Scientist: An aspartate in a helix, with a hydrophobic patch beside it, stands out at this site on the GreA/GreB C-terminal domain-containing protein from Caulobacteraceae.

The target sequence is: MFTRPPVYALADDVPKLQVLAQRSERDAPGAVLFAEEFDRLCVLSHGGKDPFVRPGSWLTYRDLRTKEERRVRLSHPGDGDQGADDVSMLSPLGAALIGLMEDAIFRWSEADGRLRAIKVVSIET

The starting nanobody, numbered sequentially, is: QVQLVESGGGLVQPRGSLRLSCAASGFTFSNYFMSWYRQAPGKEREMVSTINPSGSTTNYSDSVKGRFTISRDNAKNTVYLHMNSLKPEDTAVYYCNALGLEDSPWGQGTQVTVSS

Backbone model:
Amino acid sequence: MFTRPPVYALADDVPKLQVLAQRSERDAPGAVLFAEEFDRLCVLSHGGKDPFVRPGSWLTYRDLRTKEERRVRLSHPGDGDQGADDVSMLSPLGAALIGLMEDAIFRWSEADGRLRAIKVVSIET
Amino acid sequence: QVQLVESGGGLVQPRGSLRLSCAASGFTFSNYFMSWYRQAPGKEREMVSTINPSGSTTNYSDSVKGRFTISRDNAKNTVYLHMNSLKPEDTAVYYCNALGLEDSPWGQGTQVTVSS
Repeated sequence: MFTRPPVYALADDVPKLQVLAQRSERDAPGAVLFAEEFDRLCVLSHGGKDPFVRPGSWLTYRDLRTKEERRVRLSHPGDGDQGADDVSMLSPLGAALIGLMEDAIFRWSEADGRLRAIKVVSIET
Repeated sequence: QVQLVESGGGLVQPRGSLRLSCAASGFTFSNYFMSWYRQAPGKEREMVSTINPSGSTTNYSDSVKGRFTISRDNAKNTVYLHMNSLKPEDTAVYYCNALGLEDSPWGQGTQVTVSS
């Protein structure tokens, strides 16, 4: 069992996140994790000083096993235009990232049993 | 025909307590974050608290943190706001709302008045 860091969302983002959390099809590999993280969101009426990962955010994360850093954009699964750097919110990585603040560390198990751990290095504003 | 009906307001002395209720109908209540807002005369409506669908995660504005407690009963389609240590600046009309529900109407609200 992994201790999960706090996760945040702006109230304005909740409608789109709600739709993703309510999808009855659980075919996407991150859908279960996304629904879990959606239920954990601390919803704020407006942004503060500290950024957190939102739908459409560009961010850099570090894989804590490989030490590789990647700059990615957290994207909606239905956007249609998926560049090489787009990470779907319904992928395991995307579900792990939603709502995290800078410096947060998230650990989870993927479907194949592999343990993943990432750190949010920076969030672009 | 979404309906949100607030109740439980009243006149109370400083440091007093009140419990507000919000009865919801016309949507699947248990799927939505619920929130309490308040609006004082001449001010904009402000969010004071939120609660997730399961009821396990709550958030509060700085002005009410430690004094107010939000809760929900999904079997009764009802959200509550327990208000303790009330202050004159808490005087407002209180409203509940379902976050993410498109075109959710506002109810009439319930008046809370804290005398000085």

How do they meet?

Colleague: All structures and binding effects here are computed, with no experimental measurements behind them. The binder's CDR2 hydrogen-bonds to that aspartate, Asp39, and lies along the target's Cys42 and Val43. CDR1 meets Gln18 and the hydrophobic patch, while Leu99 in CDR3 touches Val14 and Val43.

Scientist: What does F33L do in CDR1?

Colleague: Predicted binding is essentially unchanged, so we keep Phe33. Its ring rests on the target's Phe38, Leu41 and Val43. Leucine trades Leu41 for Val14 and adds a backbone hydrogen bond to Gln18, while the binder's Pro53 reaches Phe38 and Leu99 reaches Ala11. The gains and loss may cancel.

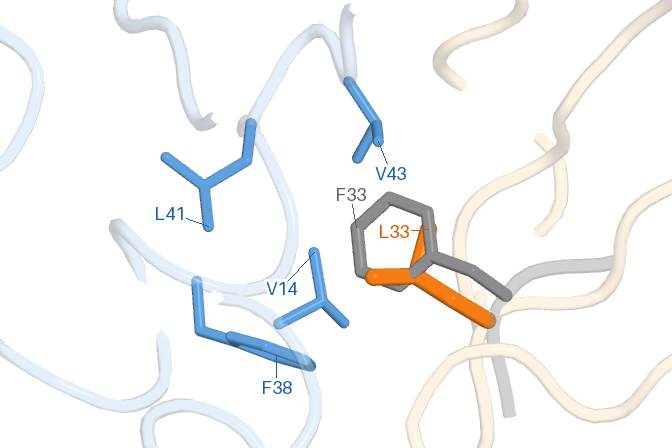
F33L is shown near the target's Val14, Phe38, Leu41 and Val43, with the old side chain gray, the new one orange and target residues blue. Dashes in these pictures mark polar contacts in a single prediction; the text goes by what most predictions agree on, which may be fewer bonds.

Scientist: And T50K, in CDR2?

Colleague: It is predicted to weaken binding greatly. Thr50 sits against the target's Val43, and the lysine variant has no reliable pose. A long, charged side chain probably suits that nonpolar neighbor poorly.

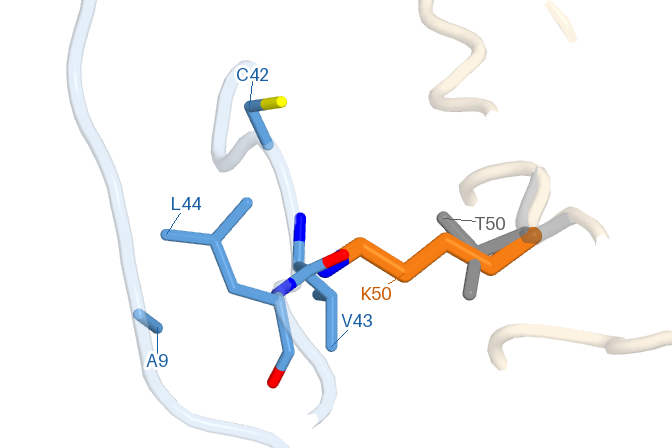
T50K is laid onto the earlier pose, beside the target's Ala9, Cys42, Val43 and Leu44.

Scientist: What about T50D with S56A?

Colleague: The pair is computed to be strongly unfavorable. Thr50 rests on the target's Val43 and Ser56 grazes Asp39, but the variant cannot be placed with confidence. Burying a carboxylate may be costly, though the mutations' effects can't be separated.

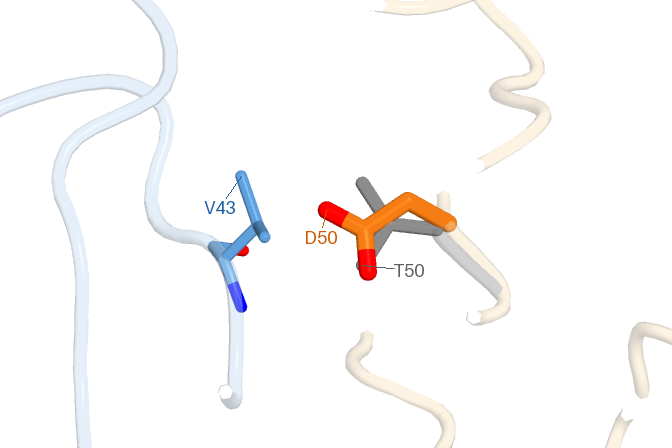
T50D is laid onto the earlier pose, next to the target's Val43.

Scientist: How does N31G fare in CDR1?

Colleague: It is predicted to strengthen binding and gives the best design so far. Asparagine and glycine both hydrogen-bond to the target's Gln18 through their backbone, so the contacts don't explain the gain. Glycine may let the loop settle more easily.

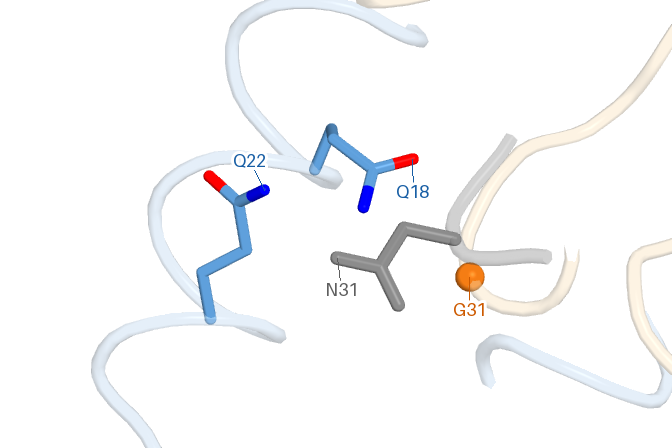
N31G is shown with the target's Gln18 and Gln22.

Scientist: With Gly31 in place, what does Y32F do?

Colleague: Computed binding hardly moves, and Tyr32 stays. Both rings lie against the target's Gln18. Removing the hydroxyl loses a hydrogen bond to Gln22, which apparently contributes little.

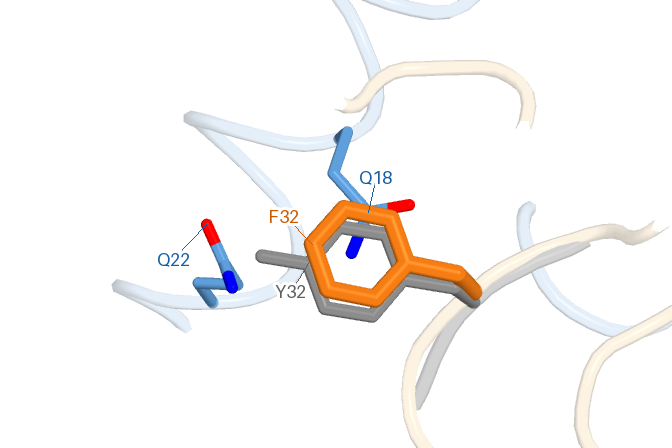
Y32F is shown with the target's Gln18 and Gln22.

Scientist: And N52K, in CDR2?

Colleague: A large weakening of binding is predicted. Asn52 nestles against the target's Asp39 and hydrogen-bonds to its backbone. The lysine variant adopts a different pose, forming a salt bridge with the target's Asp50 instead. A short amide seems to fit Asp39 in a way that opposite charge cannot replace.

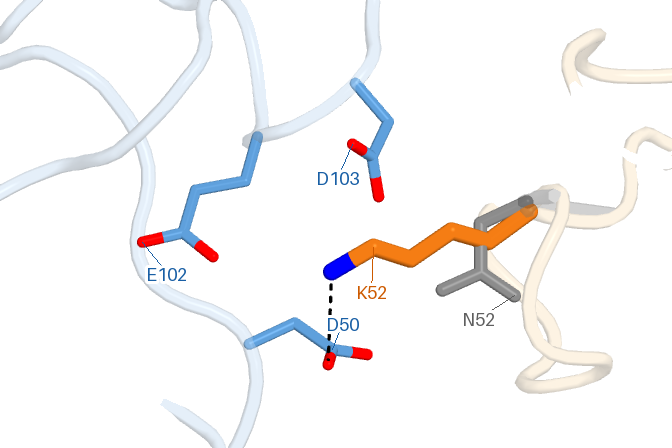
N52K is shown near the target's Asp50, Glu102 and Asp103, with the old binder laid onto the new pose.

Scientist: What happens with T50R?

Colleague: It is computed to be unfavorable. In the best design so far, Thr50 both touches the target's Val43 and hydrogen-bonds to its backbone. Arginine keeps only the packing, and the binder's Met47 and Asn59 lose their packing against Ser45 and Cys42, respectively. Its bulk may push the neighbors off the strand.

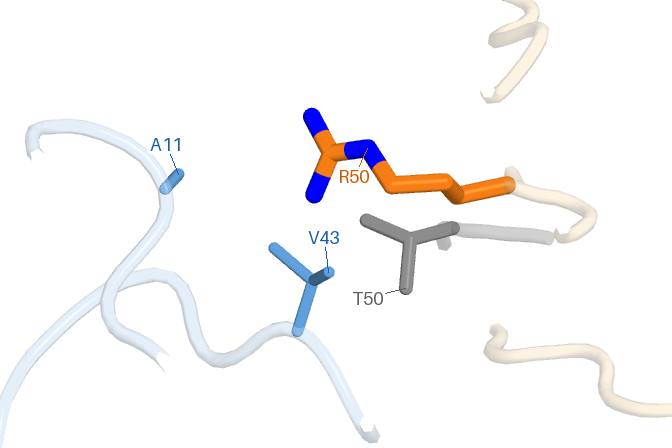
T50R is shown with the target's Ala11 and Val43.

Scientist: And N59Y, further along CDR2?

Colleague: That mutation is predicted to weaken binding. Asn59 lies against the target's Cys42 and hydrogen-bonds to the Val43 backbone. Tyrosine keeps Cys42 and reaches Leu44, but that bond disappears, as does the packing of the binder's Thr50 on Val43. This strand edge seems to suit a compact polar partner.

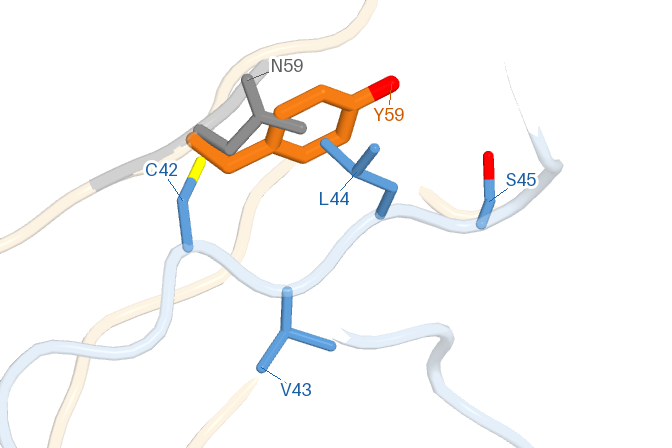
N59Y is shown with the target's Cys42, Val43, Leu44 and Ser45.

Scientist: What about Y32F together with S56G?

Colleague: The combination is computed to be favorable and becomes the best design so far. Phe32 leans on the target's Gln18 and Gln22, replacing tyrosine's hydrogen bond to Gln22 with packing. Ser56 only brushes Asp39, and Gly56 has no lasting contact. Since Y32F alone is neutral, glycine may help the CDR2 turn, or the two may cooperate.

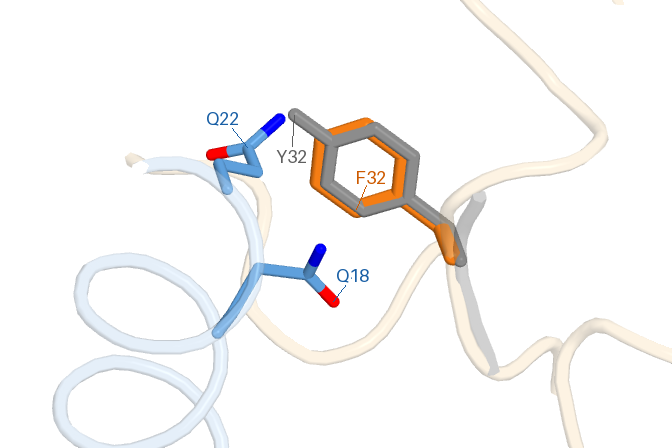
Y32F is shown beside the target's Gln18 and Gln22.

Scientist: Building on that, what do G31S and S104A do?

Colleague: They leave predicted binding about the same and aren't carried forward. Ser31 preserves glycine's backbone hydrogen bond to the target's Gln18. Position 104, in CDR3, makes no consistent target contact as serine or alanine.

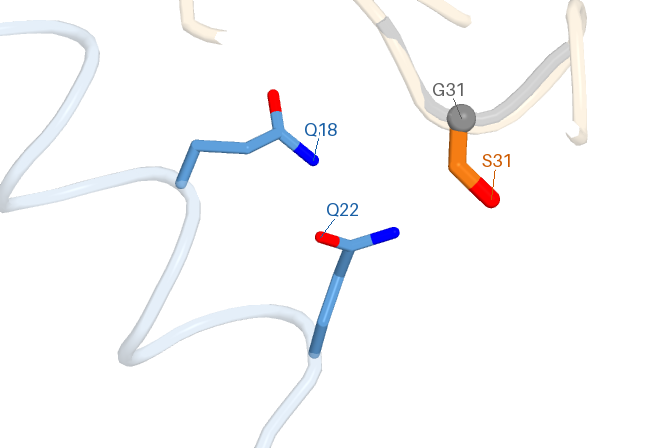
G31S is shown with the target's Gln18 and Gln22.

Scientist: And F32I with N59F?

Colleague: Together they are predicted to weaken binding sharply. Ile32 keeps the target's Gln18 but loses Gln22. Phe59 keeps Cys42 and gains Leu44, but cannot hydrogen-bond to Val43. Elsewhere on the binder, Phe33 swaps Leu41 for Val14, Ser54 loses its backbone bond to Asp39, and Thr57 leaves Cys42. This variant cannot tell us which mutation is responsible.

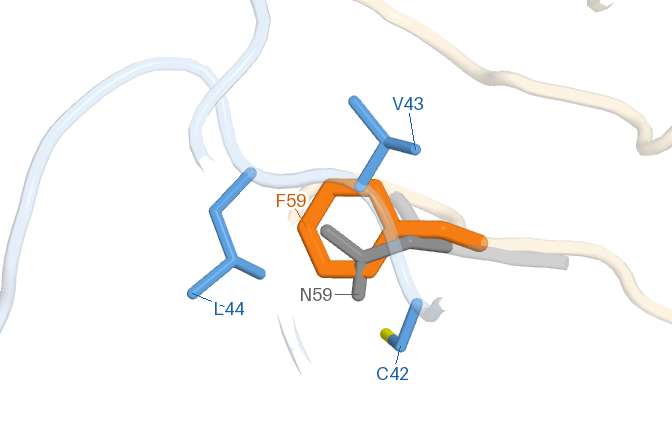
N59F is shown with the target's Cys42, Val43 and Leu44.

Scientist: How does F32H compare with the best design so far?

Colleague: The computed effect is unfavorable. Phenylalanine spans the target's Gln18 and Gln22, whereas histidine touches only Gln18. The smaller, more polar ring probably covers these side chains less well.

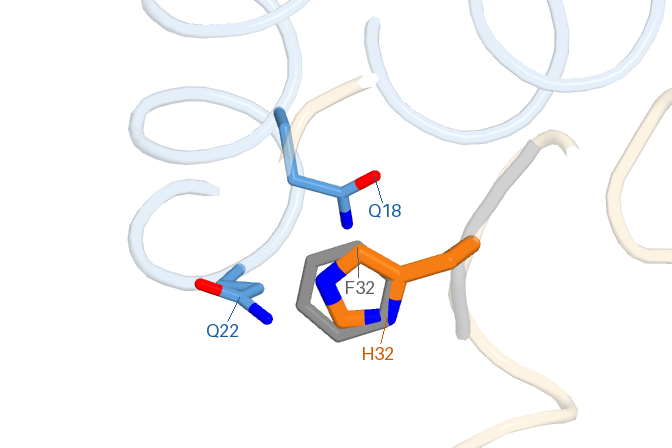
F32H is shown with the target's Gln18 and Gln22.

Scientist: What about N59F alone?

Colleague: By itself, it is predicted to weaken binding greatly. The ring contacts the target's Cys42, Val43 and Leu44, but asparagine's hydrogen bond to the Val43 backbone is gone. As with tyrosine, added hydrophobic contact apparently doesn't compensate. This mutation could account for the loss seen alongside F32I.

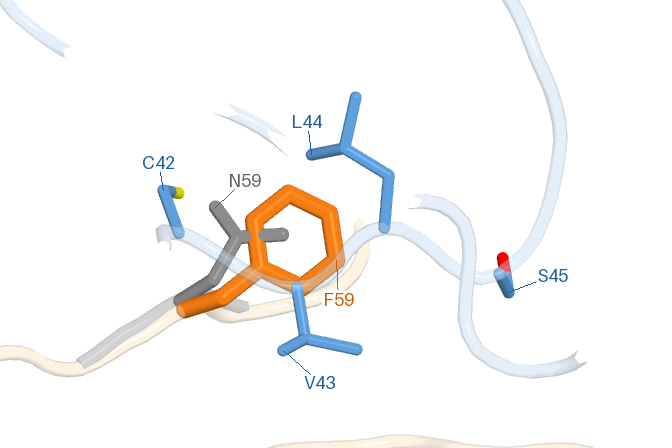
N59F is shown with the target's Cys42, Val43, Leu44 and Ser45.

Scientist: And S54T, in CDR2?

Colleague: It is computed to be unfavorable. Like serine, threonine hydrogen-bonds to the target's Asp39 through backbone and side chain, and it adds packing there. The contacts don't account for the loss, though the extra methyl may crowd the turn.

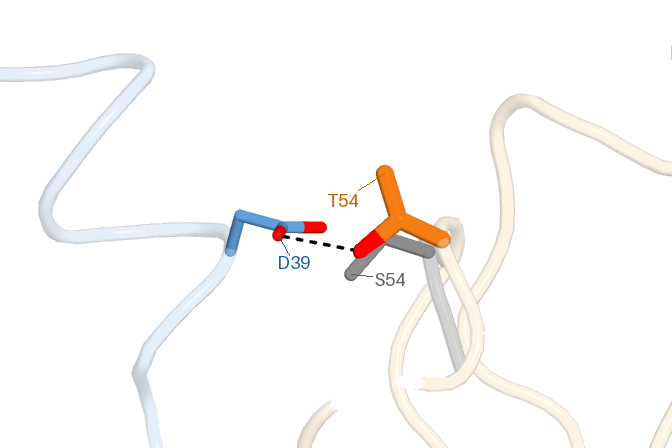
S54T is shown with the target's Asp39.

Scientist: What does T57V do in the same loop?

Colleague: It is predicted to strengthen binding, so we carry it forward. Thr57 touches the target's Cys42, and valine keeps that contact while adding Arg40. Replacing the hydroxyl with a methyl preserves the shape and probably suits the cysteine and the arginine's aliphatic stem.

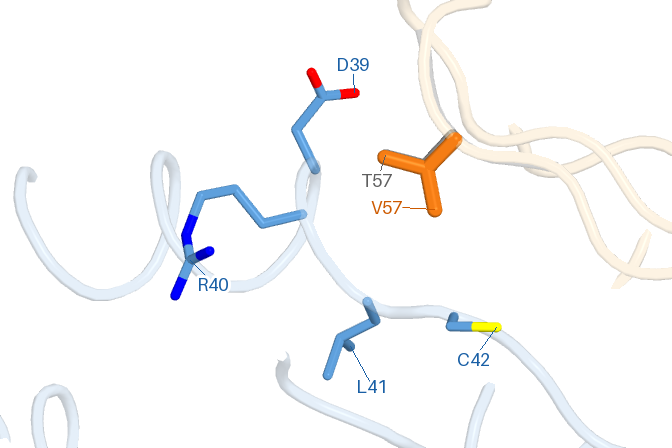
T57V is shown with the target's Asp39, Arg40, Leu41 and Cys42.

Scientist: And G100Y, in CDR3?

Colleague: That is computed to be highly unfavorable. Gly100 lightly touches the target's Val14, Pro15 and Gln18, while tyrosine merely skims Pro15. There may be no room for a ring against this helix, or the loop may need glycine's flexibility.

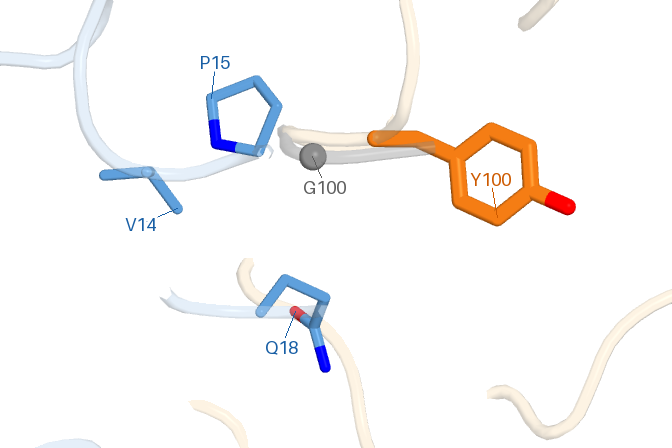
G100Y is shown with the target's Val14, Pro15 and Gln18.

Scientist: Which design is best overall?

Colleague: The one carrying N31G, Y32F, S56G and T57V. It is predicted to bind much more strongly than the start, with a confidently modelled interface.

Its sequence is: QVQLVESGGGLVQPRGSLRLSCAASGFTFSGFFMSWYRQAPGKEREMVSTINPSGGVTNYSDSVKGRFTISRDNAKNTVYLHMNSLKPEDTAVYYCNALGLEDSPWGQGTQVTVSS

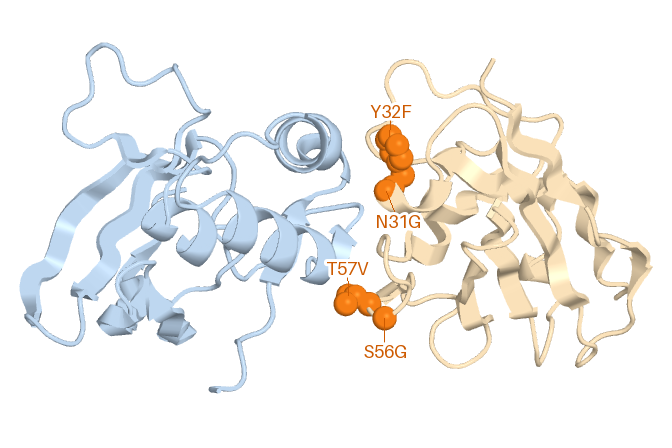
The final complex is shown with the target pale blue, the binder pale orange and side chains that differ from the start as orange spheres.

Scientist: So what does this target want from a binder?

Colleague: The predictions favor compact polar side chains in CDR2: Asn52 and Ser54 for the target's Asp39, and Thr50 and Asn59 for the Val43 backbone. Around these, they favor nonpolar packing, with Val57 on Arg40 and Cys42, Met47 on Ser45, and Phe33 on Phe38, Leu41 and Val43, although leucine does about as well at 33. Near the target's Gln18, they favor a small residue at binder position 31 and phenylalanine at 32, the latter accompanied by Gly56. On the binder, they argue against charge at 50, lysine at 52, threonine at 54, histidine at 32, and aromatic rings at 59 or 100.